A phenylalanine on one of the target's helices lay in the middle of the site, with a glutamate and an arginine about a turn away and a second helix alongside. The target was a putative pterin-4-alpha-carbinolamine dehydratase from Chlorobiales, possibly one domain of it, and the binder was a 119-residue nanobody, numbered sequentially along its chain. All structures and outcomes were computed, and no binding was measured.

Target sequence: MKTPLLSDSEIQQQLASLNGWTINGTVLEKKFSFVYKQGEPSPFMRGLFLVERIASLAEAADHHPDITLTYPAVTVQLTTHDSGGLTEKDFALAKRIDLIG

Starting nanobody: QVQLQESGGGLVQAGGSLRLSCAASGSISRMLSVGWYRQAPGKLRELVAAIGFFGLTIYADSVKGRFTISRDNAKNTVYLQMNSLKAEDTAVYYCNAREVTVDTDIDYWGQGTQVTVSS

The predicted pose of the binder on its target:
Amino acid sequence: MKTPLLSDSEIQQQLASLNGWTINGTVLEKKFSFVYKQGEPSPFMRGLFLVERIASLAEAADHHPDITLTYPAVTVQLTTHDSGGLTEKDFALAKRIDLIG
Amino acid sequence: QVQLQESGGGLVQAGGSLRLSCAASGSISRMLSVGWYRQAPGKLRELVAAIGFFGLTIYADSVKGRFTISRDNAKNTVYLQMNSLKAEDTAVYYCNAREVTVDTDIDYWGQGTQVTVSS
């Protein structure tokens, strides 16, 4: 059973409720940037800890993004492969990620 | 609702050790993270150490190699072993747990325990 695709208007409505996400084709994407600050863990480690938190949310949702970790950044990419595009699952998880990002 | 209670603070000489405990009134195994922050007079609260849901640990640079965070999910308790203490470690230490529900992000905080390191 496949999750229904969102229409273009539904996508724009859902996107308006998010912070800093963009649509790139069939992918919902956000980049989190980290700047070195004295006394704090390194940007890489702060990014890795964010990845760990996102993985926890993704596992609970049974919906998993592609995540790229680099020294200064974490990029999160969401799509629903079985449906061939963006669904409620992508936006629901993005909303939760915004709460922790 | 989870309540957090710190213990184990006190006065210690530089070079000494303390072990802080944080007892939770509910399950900590479901938290996104649990950890310790500290605040010295006139300074902002800063992260000391945290453990994520899957066990990843993160430490402030100033405590790496000296402090070790751990947890016991069966006892709903978080620990901070503090070795080689320095005067700069003097602060109120707060236990924190972070939970995300469907629509909200919730931080739980303890009341804090004072750690004083005498030179």
């Amino acid at each position: 059973m496949k999750t229904p695709l969102l229409s273009d208007s539904e996508i724009q409505q859902q996107l308006a409720s998010l912070n800093g996400w963009t649509i790139n084709g069939t992918v919902l994407e956000k980049k989190f940037s980290f700047v070195y600050k004295q006394g704090e863990p390194s940007p890489f480690m702060r990014g890795l800890f964010l990845v760990e938190r996102i993985a926890s949310l993704a596992e609970a949702a049974d919906h998993h993004p592609d995540i790229t970790l680099t020294y200064p950044a974490v990029t999160v990419q969401l799509t629903t492969h079985d449906s061939g595009g963006l669904t409620e699952k992508d936006f629901a998880l993005a909303k939760r990620i915004d709460l922790i990002g | 609702q989870v309540q957090l209670q710190e213990s184990g603070g006190g006065l210690v000489q530089a070079g000494g050790s303390l072990r802080l405990s944080c007892a939770a009134s509910g399950s900590i195994s479901r938290m996104l993270s649990v950890g310790w922050y500290r605040q010295a007079p006139g300074k902002l609260r800063e992260l000391v150490a945290a453990i994520g849901f899957f066990g990843l640990t993160i430490y402030a640079d100033s405590v790496k190699g000296r402090f070790t965070i751990s947890r016991d999910n069966a006892k709903n308790t978080v620990y901070l072993q503090m070795n080689s203490l320095k005067a700069e470690d003097t602060a109120v230490y707060y236990c924190n747990a972070r939970e995300v529900t469907v629509d909200t992000d919730i931080d739980y905080w303890g009341q804090g325990t004072q750690v004083t390191v005498s030179s």

The first candidate carried tryptophan in place of Gly52, a CDR2 residue that only grazed the target's Phe49 and Glu52. It ranked far worse than the starting design. No reliable binding pose emerged, probably because the large ring had no room so close to the helix.

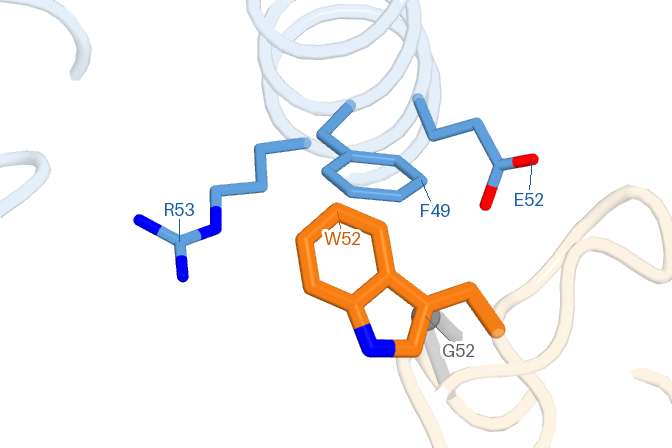
Tryptophan in place of Gly52 near target Phe49, Glu52 and Arg53, with the old side chain gray, the new one orange and target residues blue. Throughout, dashed lines are the polar contacts of just the one model drawn; the discussion ignores those that don't recur across predictions.

Three CDR2 mutations came next: lysine in place of Phe53, isoleucine in place of Leu56 and leucine in place of Ile58. On the target, Phe53 had touched Ser56 and made a backbone hydrogen bond to Glu52, Leu56 had met Leu48, Phe49 and Glu52, and Ile58 had covered Pro41, Met45, Arg46 and Phe49. This candidate was predicted to bind better and became the best design so far. Lys53 kept the old contacts, Ile56 lost Phe49, Leu58 lost Arg46, and the binder's framework Leu47 reached target Pro41. A positive charge near Glu52 may have helped, although no mutation could be credited alone.

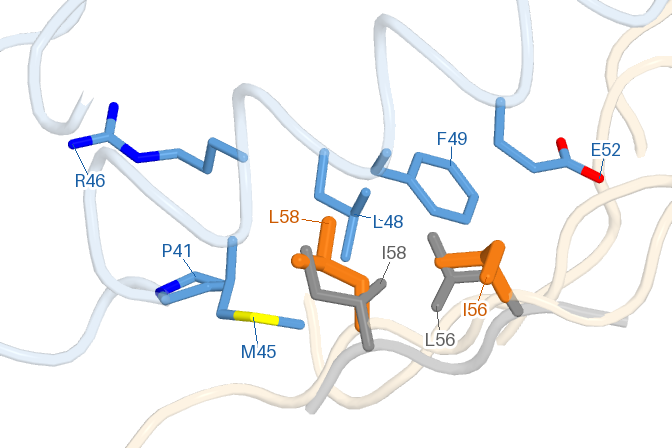
Leucine in place of Ile58 and isoleucine in place of Leu56, with target Pro41, Met45, Leu48 and Phe49.

In CDR3, arginine in place of Thr101 and glycine in place of Val102 altered two residues that had brushed the target's Leu99, with Thr101 also near its Arg96. The pair ranked better and was carried forward. Arg101 found no lasting partner, but the Gly102 backbone hydrogen-bonded to Arg96 and the binder's Asp103 formed a salt bridge with it, suggesting that the loop had settled differently.

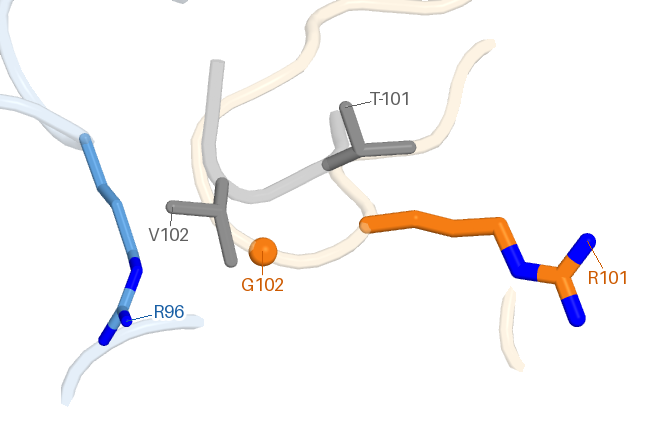
Glycine in place of Val102 and arginine in place of Thr101, with target Arg96.

Ser33 in CDR1 rested on the target's Phe49 and hydrogen-bonded to its Arg53. Leucine in place of Ser33 was predicted to diminish binding greatly. The leucine still met Phe49, but the pose shifted, and the binder's Leu32, Ala50 and Phe54 each lost a contact. The extra bulk probably displaced the nanobody.

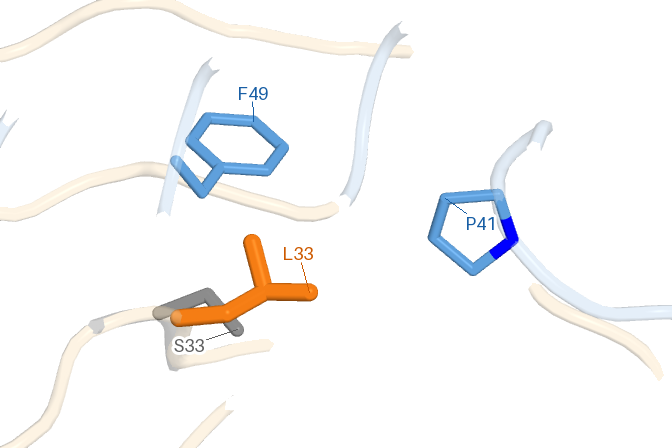
Leucine in place of Ser33 near target Pro41 and Phe49, with the old binder laid onto the new pose.

Leucine in place of Ile51, a CDR2 residue at the fringe of target Phe49, left the ranking essentially unchanged. The leucine was equally peripheral, and the mutation was not kept.

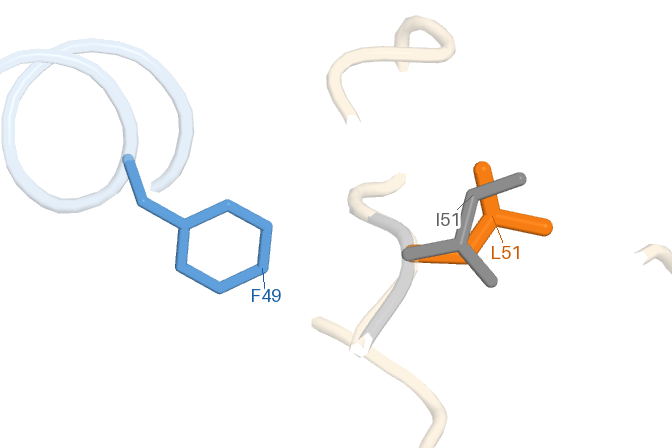
Leucine in place of Ile51, with target Phe49.

Valine in place of Leu32 shortened a CDR1 side chain that lay against the target's Leu57. Predicted binding stayed about the same, and Leu32 was retained. The valine touched target Arg53 instead, and the binder's Ser33 lost its hydrogen bond at no evident cost.

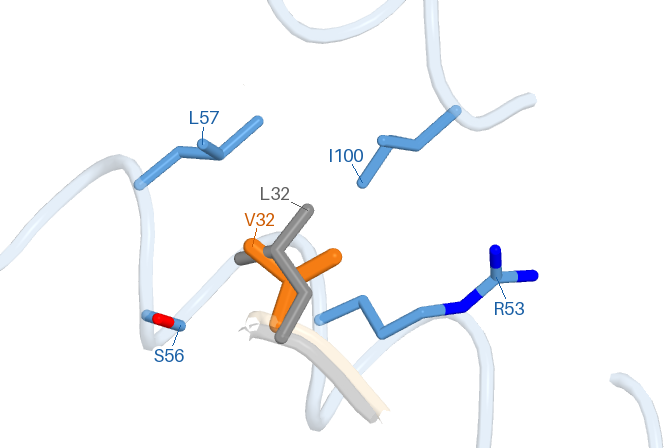
Valine in place of Leu32, with target Arg53, Leu57 and Ile100.

Arg98 in CDR3 hydrogen-bonded to the backbone of target Leu99 while sitting close to the like-charged target Arg53. With histidine in place of Arg98, the candidate was expected to be a stronger binder, and it became the best design so far. The histidine only skimmed target Leu99 and Ile100, and Ser33 no longer bonded to Arg53. Relief of charge repulsion probably outweighed the lost hydrogen bonds.

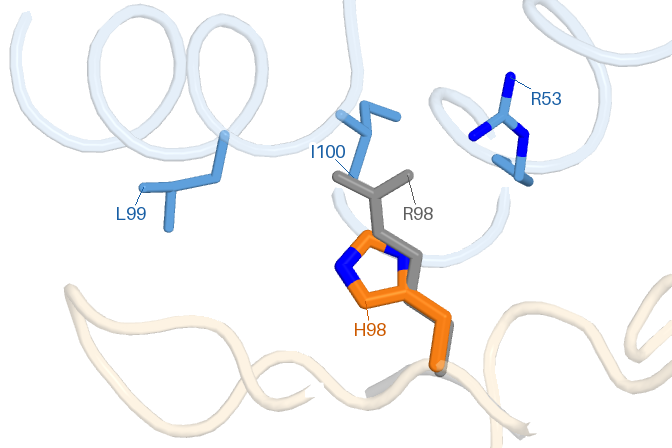
Histidine in place of Arg98, with target Arg53, Leu99 and Ile100.

The next candidate had leucine in place of Phe54, leucine in place of Ile56 and isoleucine in place of Leu58. On the target, these residues had respectively covered Glu52, Ala55 and Ser56; Leu48 and Glu52; and Pro41, Met45, Arg46 and Phe49. It ranked about level and was set aside. Leu54 gave up Ala55 and Ser56, Leu56 added Phe49, and Ile58 kept the same partners, so small losses and gains may have cancelled.

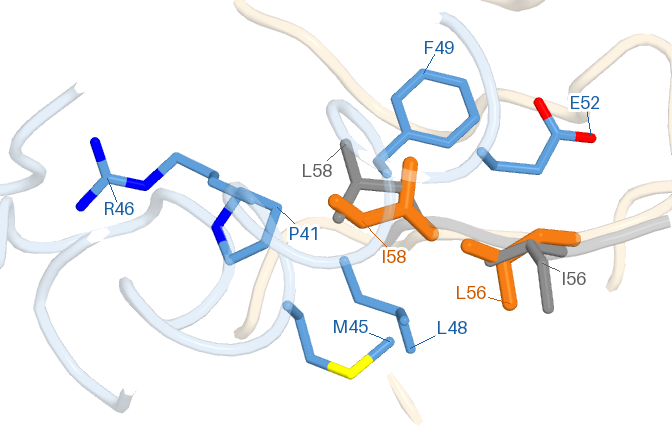
Isoleucine in place of Leu58 and leucine in place of Ile56, with target Met45, Leu48 and Phe49.

Isoleucine in place of Leu32 was combined with leucine in place of Val100. Both old residues touched target Leu57, and Leu32 also met target Arg53 and Ile100. The candidate was predicted to bind worse. Ile32 lost Leu57, while Leu100 spread onto target Arg96, Leu99 and Ile100. Crowding between the two helices was plausible, but either mutation could have been responsible.

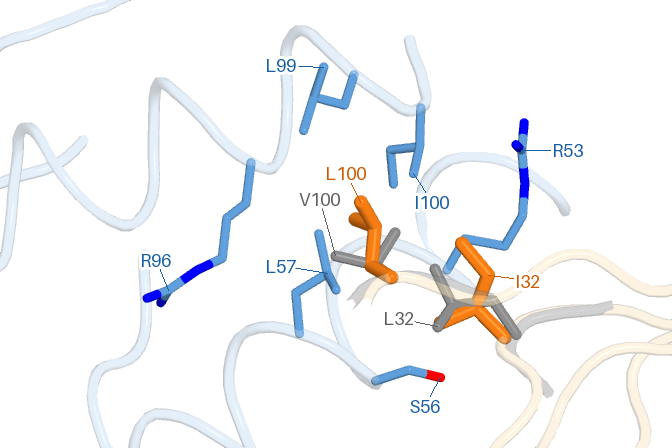
Isoleucine in place of Leu32 and leucine in place of Val100, with target Arg53, Leu57, Leu99 and Ile100.

Proline in place of Gly102 changed the residue whose backbone bonded to target Arg96. The ranking hardly moved, and glycine stayed. That bond and the binder's Asp103 salt bridge both disappeared, so neither seemed essential.

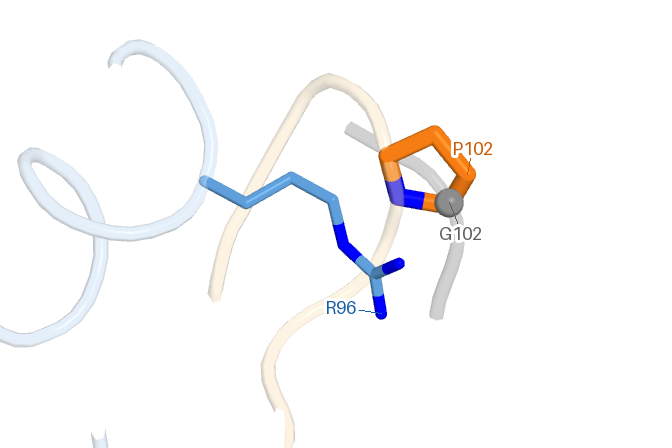
Proline in place of Gly102, with target Arg96.

Three aromatic residues entered together: phenylalanine in place of Lys53, phenylalanine in place of Ile56 and tyrosine in place of His98. Lys53 had bonded to target Glu52 through its backbone, Ile56 had touched target Leu48 and Glu52, and His98 had made only glancing contact. A much weaker binder was predicted. Both phenylalanines kept the old contacts, Phe53 added target Ser56, and Tyr98 met target Arg53 and Ile100 and bonded to the Leu99 backbone. These contacts did not explain the decline.

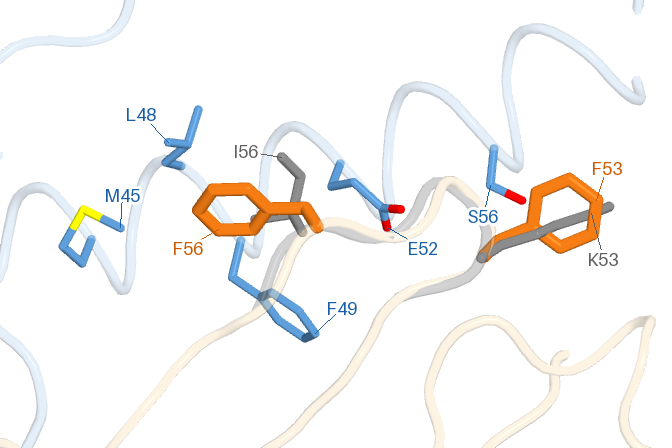
Phenylalanine in place of both Ile56 and Lys53, with target Leu48, Phe49, Glu52 and Ser56.

Another candidate carried asparagine in place of Ser33, tyrosine in place of Gly52 and glycine in place of Phe54. The first two sat by target Phe49, and Phe54 covered target Glu52, Ala55 and Ser56. It ranked far worse. No dependable pose was found, consistent with overfilling position 52, although the other mutations may have contributed.

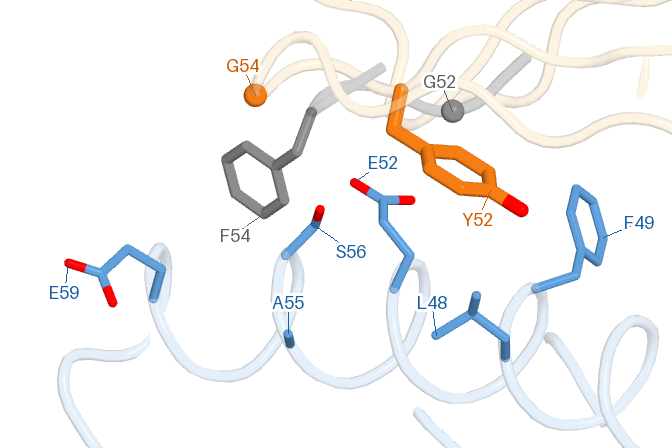
Glycine in place of Phe54 and tyrosine in place of Gly52, with target Phe49, Glu52, Ala55 and Ser56.

Lysine in place of Tyr59, at the edge of target Pro41, was paired with asparagine in place of Asp103, which touched target Lys95 and formed the salt bridge with Arg96. Predicted binding was little altered, and neither was adopted. Lys59 remained marginal and Asn103 lost the bridge, perhaps a cheap loss because exposed charge pairs compete with water.

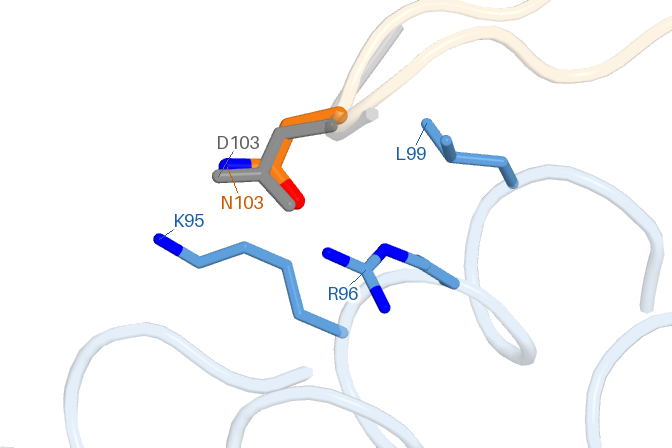
Asparagine in place of Asp103, with target Lys95, Arg96 and Leu99.

Tyrosine in place of Val100, the CDR3 residue against target Leu57, was predicted to diminish binding sharply. The ring reached target Arg96 and Leu99 as well, but the binder's Gly102 and Asp103 lost their hydrogen bond and Lys95 contact, respectively. Since such losses had been tolerated before, excess bulk seemed the likelier cause.

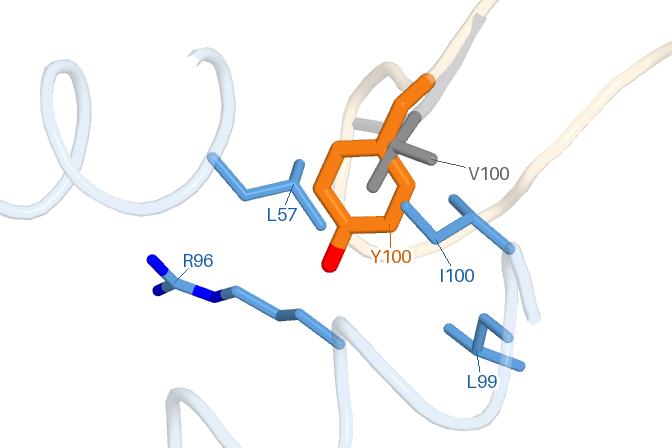
Tyrosine in place of Val100, with target Leu57, Arg96, Leu99 and Ile100.

Leucine in place of Ile56, which lay on target Leu48 and Glu52, was then tried alone. It ranked about the same and was not retained. The leucine added target Phe49 while the binder's Leu58 lost target Arg46, and the two isomers appeared interchangeable.

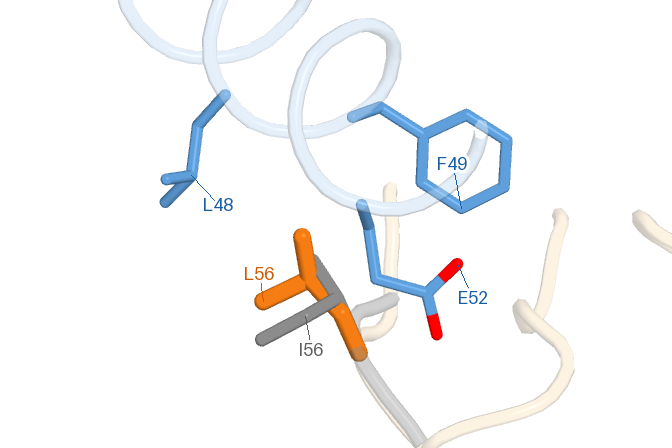
Leucine in place of Ile56, with target Leu48, Phe49 and Glu52.

Gly55 in CDR2 made only slight contact with target Glu52. Histidine in place of Gly55 made no clear difference to predicted binding and was dropped. It scarcely met Glu52 either, presumably pointing toward solvent.

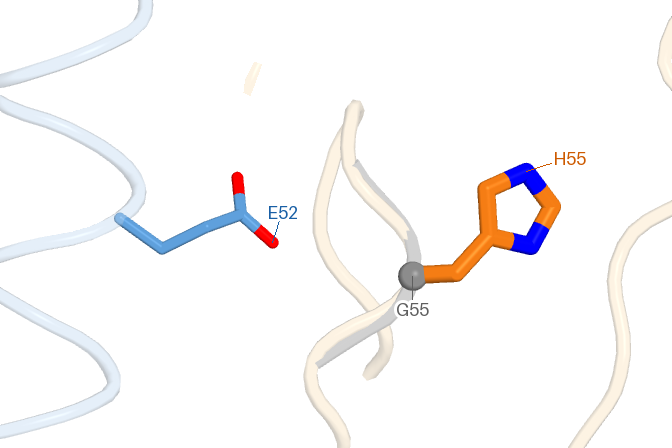
Histidine in place of Gly55, with target Glu52.

Tyrosine in place of Gly52, beside target Phe49 and Glu52, was also combined with leucine in place of Gly102, the backbone partner of target Arg96. The candidate was predicted to bind far worse. As with every aromatic residue tried at position 52, no credible pose resulted, which implicated the tyrosine without clearing the leucine.

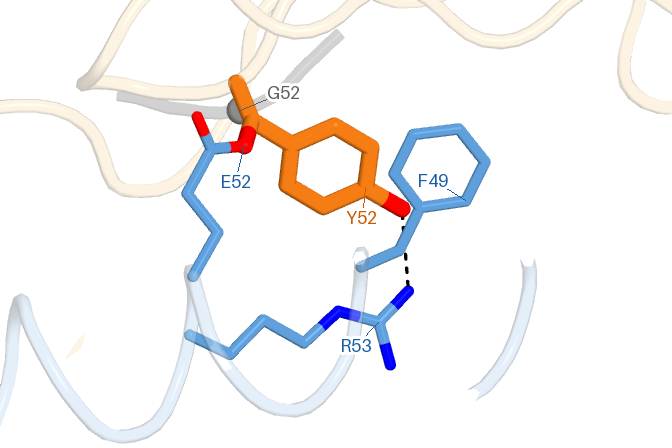
Tyrosine in place of Gly52, with target Phe49, Glu52 and Arg53.

Phenylalanine in place of Lys53 and glutamate in place of Leu58 changed a backbone partner of target Glu52 and the residue covering target Pro41, Met45, Arg46 and Phe49. The result was expected to be a much weaker binder. Phe53 kept the bond and added target Ser56, while Glu58 retained only Pro41 and Phe49. A charge on this largely nonpolar patch was probably costly, although losing the lysine may also have mattered.

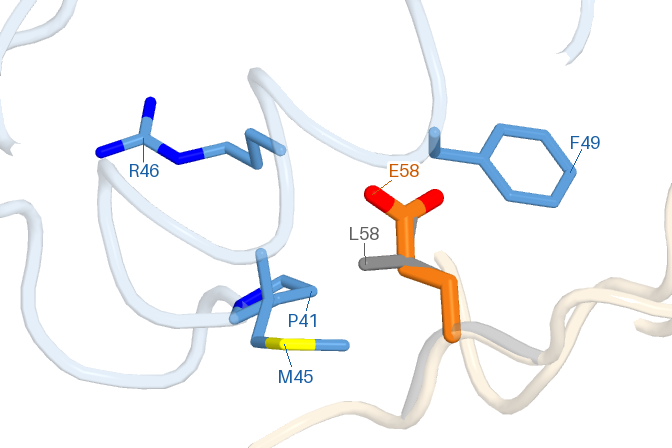
Glutamate in place of Leu58, with target Pro41, Met45, Arg46 and Phe49.

Glutamine in place of Ser33 and leucine in place of Ile51, both near target Phe49, accompanied isoleucine in place of Asp103, the partner of target Lys95 and Arg96. This candidate ranked far worse. The pose shifted: Gln33 hydrogen-bonded to target Glu52 and the Phe49 backbone, Ile103 met target Ala60, Ala61 and Arg96, and the binder's Phe54 lost Glu52. Leu51 had been neutral alone, and the shift recalled the earlier enlargement of Ser33, but Ile103 could not be excluded.

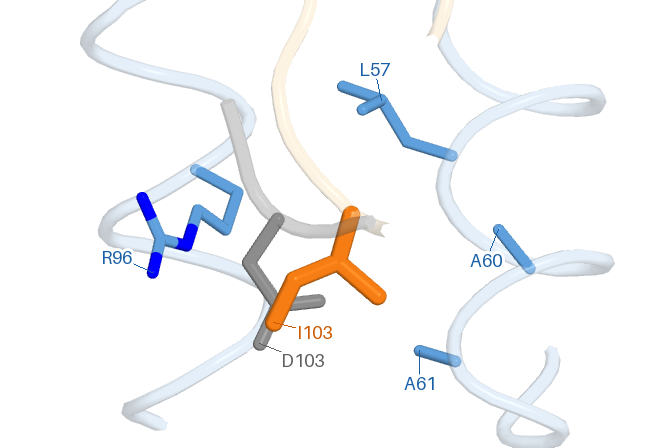
Isoleucine in place of Asp103 near target Ala60, Ala61 and Arg96, with the old binder laid onto the new pose.

The best design overall carried Lys53, Ile56, Leu58, His98, Arg101 and Gly102. It ranked far better than the starting nanobody, and its interface was predicted with confidence.

Final sequence: QVQLQESGGGLVQAGGSLRLSCAASGSISRMLSVGWYRQAPGKLRELVAAIGKFGITLYADSVKGRFTISRDNAKNTVYLQMNSLKAEDTAVYYCNAHEVRGDTDIDYWGQGTQVTVSS

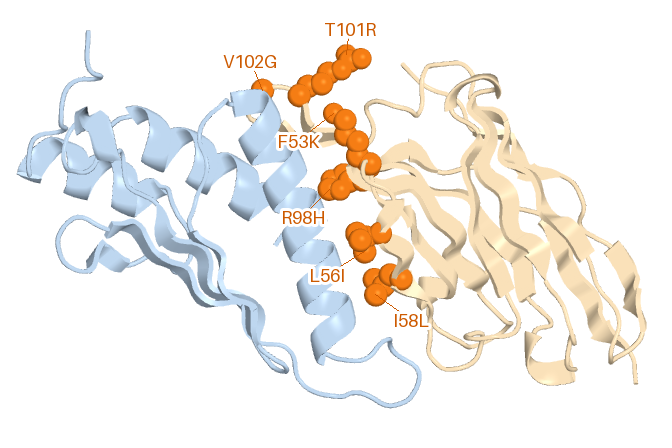
The final complex, with the target pale blue, the binder pale orange and side chains that differ from the start as orange spheres.

The predictions favored a close fit around the target's Phe49, with small binder residues at Ser33, Ala50 and Gly52. Leucine or isoleucine at binder positions 56 and 58 suited the patch formed by target Pro41, Met45, Leu48 and Phe49. The backbones of binder residues 53 and 54 held target Glu52, with lysine the apparent preference at 53 and a hydrophobic side chain at 54. Modest aliphatic residues, the binder's Leu32 and Val100, covered target Leu57, and histidine was preferred to arginine at position 98, near target Arg53. The CDR3 bonds to target Arg96 appeared dispensable. The predictions argued against bulk at binder positions 33, 52 and 100, a positive charge facing target Arg53 and, less certainly, an acidic residue at position 58.